# Fitting a minibinder to a helical WXG100 surface

The surface this binder covers is a largely hydrophobic strip of helical side chains, with a cluster of aromatic rings toward one end and polar or charged residues along its edges. It belongs to a WXG100 family type VII secretion target from Micrococcales.

Target sequence: MAVSQGMNRPAVLMIAGQLDSDQQTVADLVQRTSSVVGTLVQNWFGHDSSQFAADWATHSKQLQVAADTVATMSRHARVQATDQQATSTS

Starting binder, 66 residues: MSKEGKYIVALAVAAAMGDEIKEKVKRYMREEDPTPEEVFEFLIETTEDEPARRAARLFKRVFFGQ

Here is the predicted structure of the unmutated complex.
Amino acid sequence: MAVSQGMNRPAVLMIAGQLDSDQQTVADLVQRTSSVVGTLVQNWFGHDSSQFAADWATHSKQLQVAADTVATMSRHARVQATDQQATSTS
Amino acid sequence: MSKEGKYIVALAVAAAMGDEIKEKVKRYMREEDPTPEEVFEFLIETTEDEPARRAARLFKRVFFGQ
């Protein structure tokens, strides 16, 4: 795989921007979906809503972790593209 | 998560993306009588915005174990 050299910096920075957009899209979609889920459950799963709510909370947390991972990947890509090597500062 | 819960999630995501996508997904559900996974596949295919499509794929992985 790619190790650390020969990187196309403009392409990597473009990918980092896409990852930032992806993080925002996932986070926003989770929030908006949660609102819709609340409405739908009120109208459909009155007696089963607590189990579905627990399942939704678990899965939505997994989505939030995934969004955080995407943001971390973006930060890492930007560091590599700038060739600054964040560890070089003292 | 129950089968009914999975349909709810798929429809909720479609509604969150917009009324046009929501109506397309509702029509697909009515006409094709699909499984929850098939509904989510349709949602991903009908979404033209790349960031939204990638987000929908991530939702599918989390909710369907793929």

The binder's helix 1 lies across target L29, R32, V36 and the aromatic cluster of W44, F45, F52 and W56. Its helix 4 covers the target's D22 to T33 stretch and the area around H59, Q62 and L63.

All structures and outcomes here are computed, not measured, with each effect coming from a comparison of predicted interfaces. Every trial makes substitutions in the incumbent, the best design so far, and is judged against it.

## The target's loop and the binder's contact helices

Problem 1. What does E4K/F40W, in helices 1 and 3, do?

Solution. It is predicted to be helpful and is carried forward. Binder residue 4 rests against target F45 both before and after its charge is reversed, while residue 40 makes no lasting target contact in either form. The contacts do not explain the gain, and neither substitution can be credited alone.

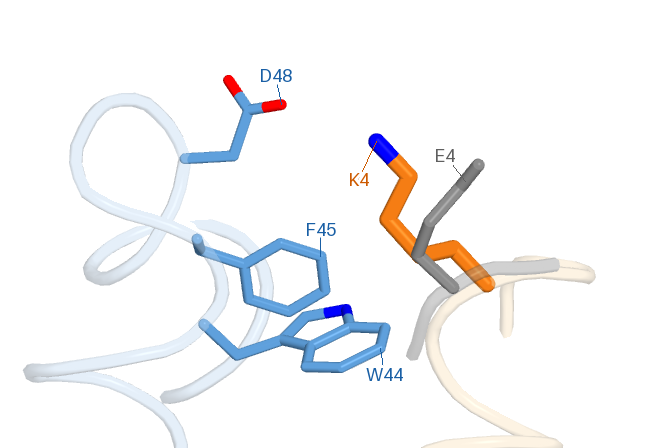
E4K is shown with the old side chain in gray, the new one in orange, and target W44, F45 and D48 in blue. These views use one predicted model apiece and draw its polar contacts as dashes; only those that persist from model to model count as bonds in the text.

Problem 2. How does K4I, a switch to a branched hydrocarbon, fare?

Solution. It comes out behind in the prediction. The isoleucine gives up lysine's contact with target F45, and binder A15 loses target V36. A long, flexible side chain may reach this loop more easily.

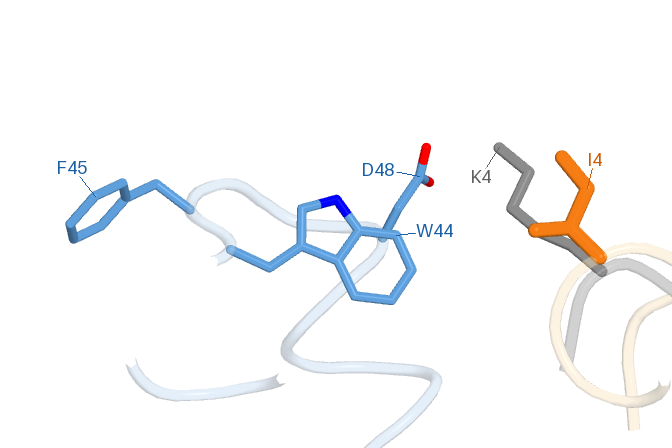
K4I appears beside target W44, F45 and D48.

Problem 3. What follows from V13L/A52E/V62I, which enlarges side chains on both contact helices?

Solution. This is a predicted gain, and the variant becomes the incumbent. Binder L13 keeps target L29 but leaves T33, and binder E52 settles against target T25, which alanine only grazes. Binder I62 meets target H59, Q62 and L63, as valine does. Modest extra bulk may fill the interface better, though the individual effects cannot be separated.

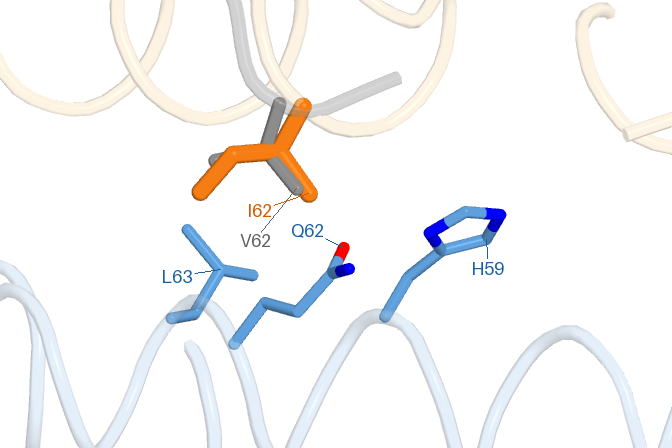
V62I is drawn with target H59, Q62 and L63.

Problem 4. How does K4E/E52N, which alters two charges, compare?

Solution. The pair is predicted to be harmful. In the incumbent, binder K4 now leans on target W44, a contact glutamate does not hold here. Binder N52 only brushes target T25 and L29, and binder A55 loses target V26. Looser packing in either region could be responsible.

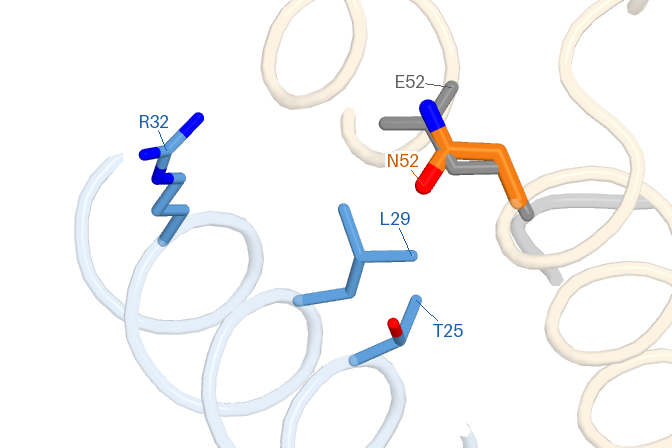
E52N is shown near target T25, L29 and R32.

Problem 5. What happens with F64L, near the end of helix 4?

Solution. It is predicted to be harmless but no real advance, so F64 stays. Neither side chain holds a contact with the target, which may explain the tolerance.

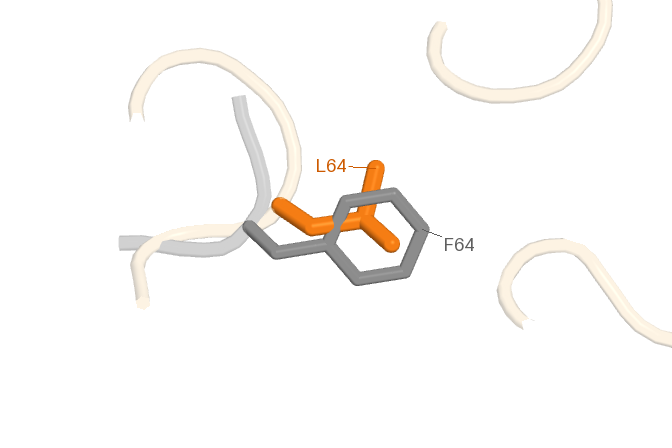
F64L is shown with no target residue close enough to draw.

## The hydrophobic strip and its charged edge

Problem 6. What is the effect of K4E/L13F/I62A?

Solution. The result is a large predicted loss. Binder residues 4 and 13 still touch target W44 and L29, respectively. Binder A62 forms a backbone hydrogen bond to target H59 and keeps L63, but no longer packs against H59 or Q62. Binder M17 also loses target L29, and binder F63 loses target L63. A gap left by the small alanine is a plausible cause, though not an isolated one.

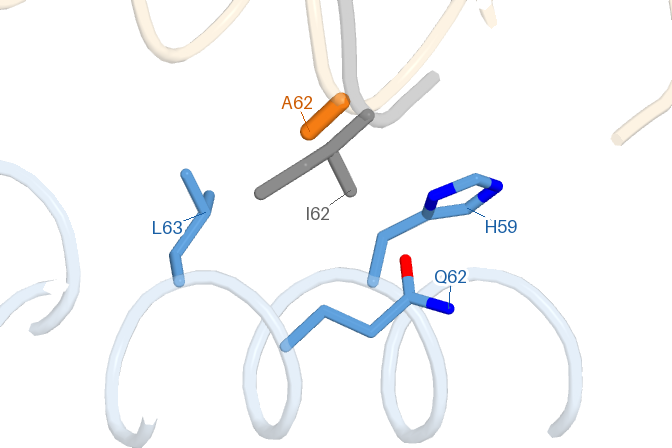
I62A appears with target H59, Q62 and L63.

Problem 7. How does K4V/F59V, placing a valine on each contact helix, turn out?

Solution. It falls far behind, and the prediction cannot place the binder reliably. In the incumbent, K4 touches target W44, while F59 sits among target L29, V30 and L63. Removing that central ring probably leaves a hollow, although K4V may contribute too.

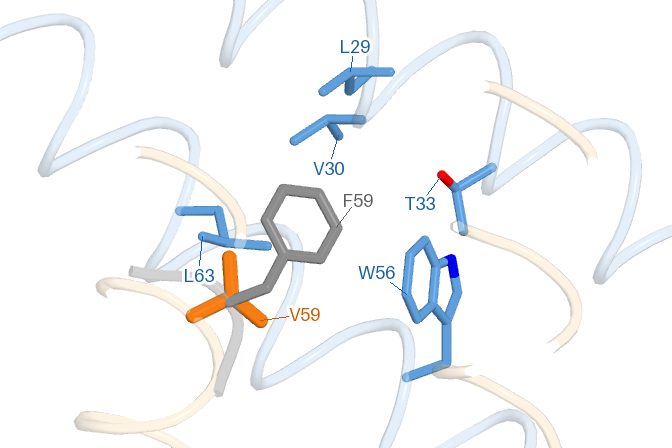
F59V is laid onto the earlier design's pose, with target L29, V30, T33, W56 and L63.

Problem 8. What does A12K/A55I/I62L do?

Solution. It is predicted to be very harmful, leaving no trustworthy binding arrangement. The incumbent's A12 and A55 fit against target V36 and V26, respectively, and its I62 meets target H59, Q62 and L63. Alanine lets helices approach closely, so a charged lysine or bulky isoleucine may force them apart. The new shape at binder position 62 could also matter.

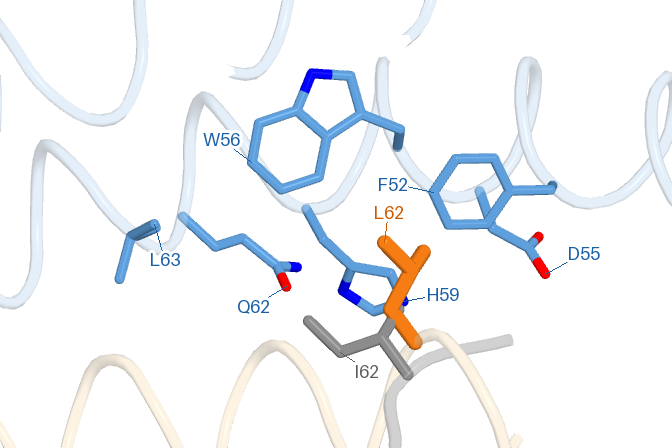
I62L is drawn with target residues including W56, H59, Q62 and L63.

Problem 9. What comes of M17S/P51A/R54E?

Solution. A large predicted loss follows, with the binder's position uncertain. In the incumbent, M17 touches target L29, P51 touches target T25, and R54 forms a salt bridge with target D22. Glutamate would be expected to repel that aspartate, while the other substitutions remove packing surface. Any of these could contribute.

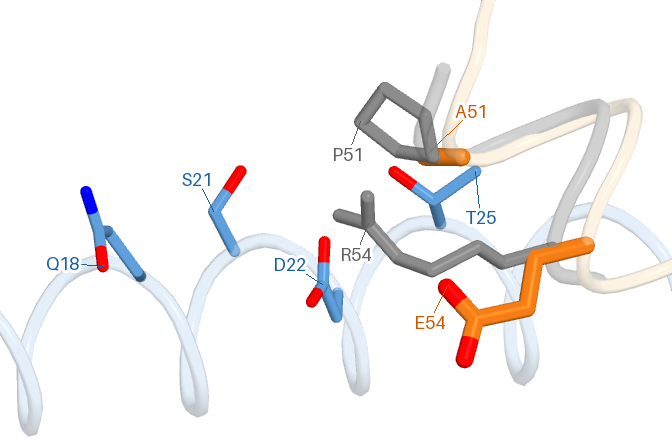
P51A/R54E is shown with target Q18, S21, D22 and T25.

Problem 10. How does A16R/F63L compare with the incumbent?

Solution. It comes out behind in the prediction. Binder R16 retains the backbone hydrogen bond to target R32 and trades target T33 for V36, but brings its positive charge close to that of R32. At binder position 63, leucine keeps target H59 and loses target W56 and L63. Charge repulsion is a reasonable suspect, though it is not tested alone.

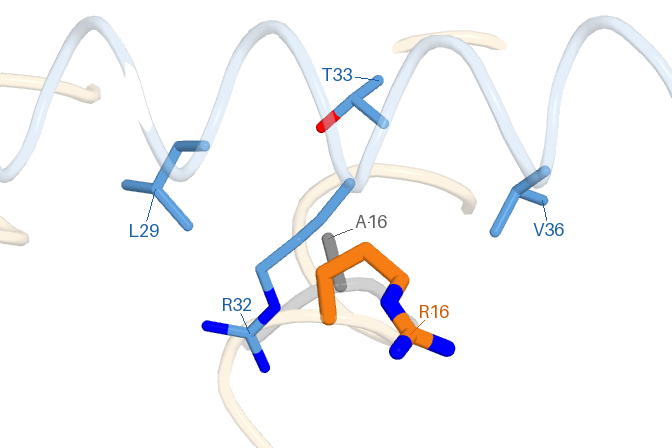
A16R appears beside target L29, R32, T33 and V36.

Problem 11. What happens when V9K/F59Y adds polar groups to both contact helices?

Solution. The outcome is a predicted loss. Binder K9 still lies against target F52 and W56 and adds a hydrogen bond to H59. Binder Y59 keeps the ring's packing and hydrogen-bonds to the target backbone at V26 and V30, while binder M1 loses target F52. The new bonds may not repay the cost of taking polar groups out of water.

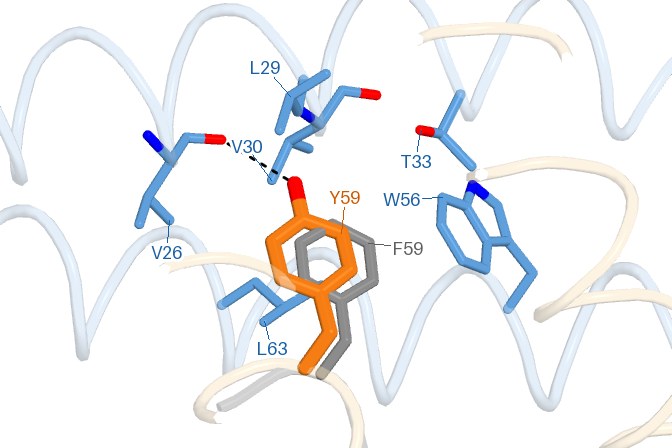
F59Y is shown among target V26, L29, V30, T33, W56 and L63.

Problem 12. How does R54E/L58Y/I62T, along one face of helix 4, fare?

Solution. It comes out far behind in the prediction, with no dependable placement. The incumbent pairs R54 with target D22, nests L58 among target V26, L63 and A66, and sets I62 against target H59, Q62 and L63. Charge reversal, crowding by tyrosine and threonine's smaller hydrophobic surface are all possible causes.

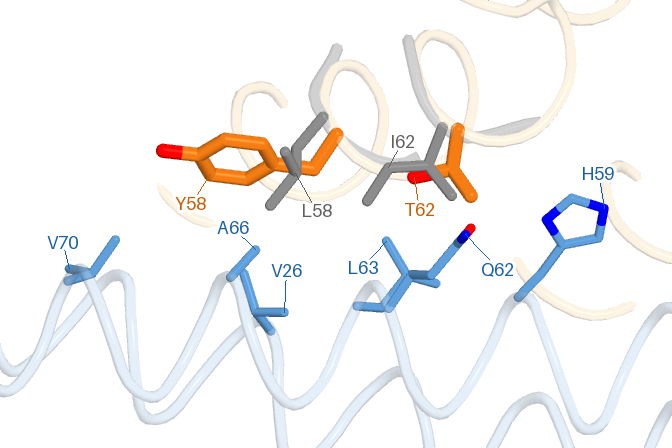
L58Y/I62T is drawn with target V26, H59, Q62, L63, A66 and V70.

Problem 13. What results from S2N/L13S, in the opening loop and helix 1?

Solution. This pair is predicted to be very harmful. Binder residue 2 only skims target D55 either way. Binder S13 hydrogen-bonds to target T33 but gives up leucine's packing against L29. That lost hydrophobic contact seems the likelier cause, although S2N cannot be excluded.

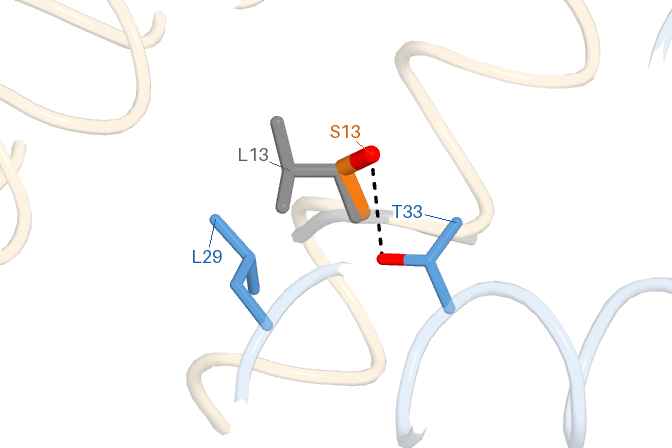
L13S appears with target L29 and T33.

Problem 14. What does L13F/A16V/F63Y, with three larger side chains, do?

Solution. It brings a large predicted loss. Binder residue 13 shifts from target L29 to T33, binder V16 keeps target R32 but loses T33, and binder Y63 retains only target H59. Elsewhere, binder M1, L11 and F59 gain contacts, while M17, L58 and I62 lose target L29, L63 and H59, respectively. Such widespread change suggests that the added bulk disturbs how both helices sit.

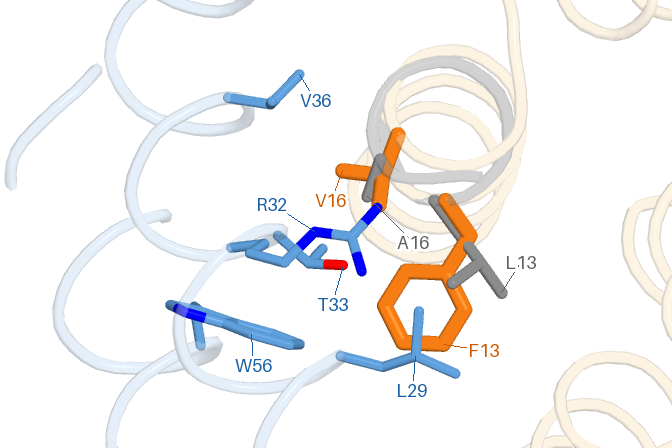
L13F/A16V is shown with target L29, R32, T33, V36 and W56.

## The aromatic cluster and the polar rims

Problem 15. How does V9T, which swaps a methyl for a hydroxyl, turn out?

Solution. It is predicted to be harmless, finishing about level, and the incumbent keeps V9. Threonine preserves the contacts with target F52 and W56, probably because it has nearly the same branched shape.

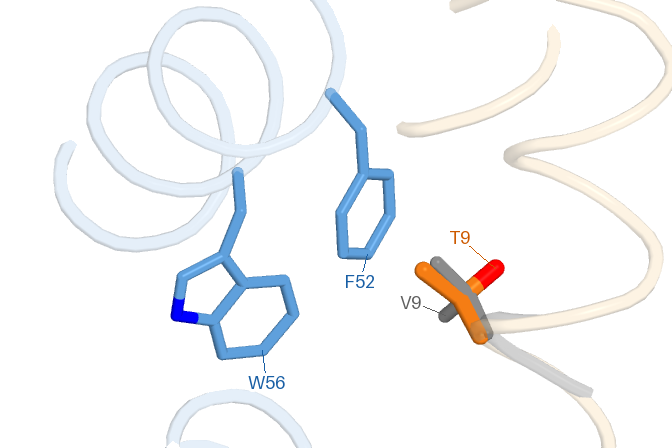
V9T is drawn beside target F52 and W56.

Problem 16. What is the effect of K4M/R54K/I62L?

Solution. The variant lands far behind in the prediction. Binder M4 loses target W44, yet binder K54 keeps the salt bridge to target D22, and binder L62 keeps isoleucine's partners. Binder M1 and E52 even gain target W56 and L29, respectively. The contacts do not explain so large a loss, a reminder that similar side chains need not be interchangeable.

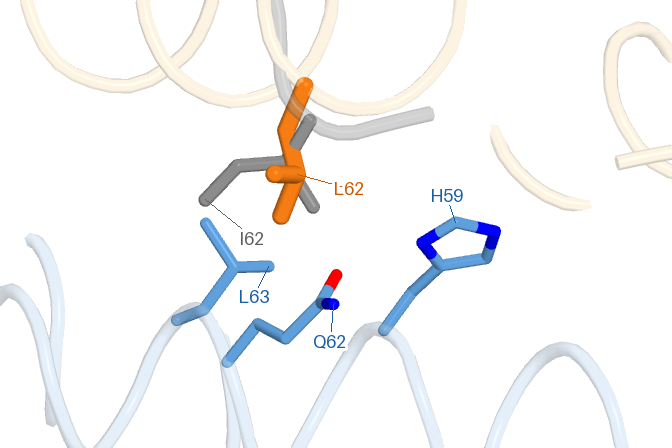
I62L appears with target H59, Q62 and L63.

Problem 17. How does G5L/A16E, both in helix 1, compare?

Solution. It is predicted to be harmful. Binder L5 reaches target D55 and W56, whereas glycine only grazes target F52, and binder E16 adds a salt bridge to target R32. Binder S2 also gains a backbone hydrogen bond to target D55. However, binder M1 and V9 lose target F52, and binder M17 loses target L29. The new interactions may come at the expense of more useful packing.

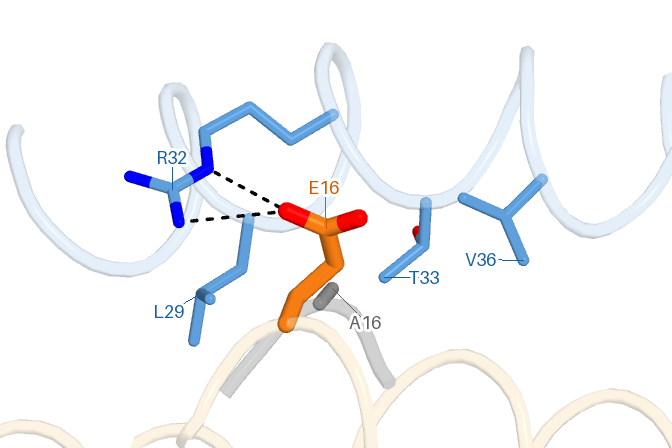
A16E is shown with target L29, R32, T33 and V36.

Problem 18. What happens with F63I, which replaces a ring on helix 4?

Solution. It comes out ahead in the prediction and is kept. Phenylalanine lies against target W56, H59 and L63, whereas isoleucine only brushes W56 and H59. Binder M1 gains target W56, but it does so in several losing trials too. The smaller side chain may let its neighbors settle, though the contacts offer no clear explanation.

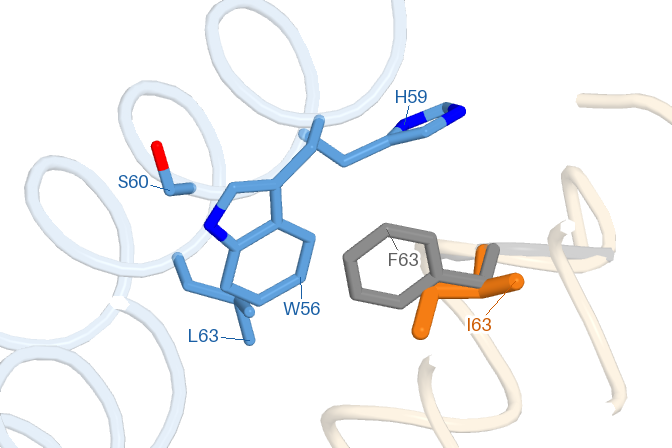
F63I is drawn with target W56, H59, S60 and L63.

## The whole interface

The best design carries E4K/V13L/F40W/A52E/V62I/F63I and comes out far ahead of the start in the prediction, with a confidently modelled interface.

Final sequence: MSKKGKYIVALALAAAMGDEIKEKVKRYMREEDPTPEEVWEFLIETTEDEPERRAARLFKRIIFGQ

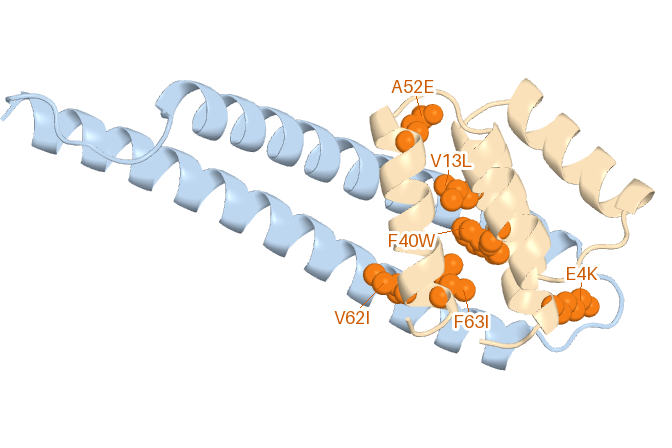
The final complex shows the target in pale blue and the binder in pale orange, with side chains that differ from the start as orange spheres.

The predictions favor a closely fitted hydrophobic face. On the binder's helix 4, L58, F59 and I62 surround target L63 and extend to V26, L29 and V30. Binder M1, I8 and V9 cover the aromatic cluster, with threonine tolerated at position 9, while binder L13 and M17 cover target L29. Alanines remain at binder positions 12, 15, 16 and 55, and isoleucine is preferred to phenylalanine at 63.

At the edges, the favored design has lysine at position 4 beside target W44 and arginine at 54 paired with target D22. The warnings come mostly from combined substitutions, so they are less certain. The predictions disfavor shrinking binder positions 13, 59 or 62, enlarging the alanines at 12, 16 or 55, putting an acid opposite target D22, and trading hydrophobic packing for new hydrogen bonds or salt bridges.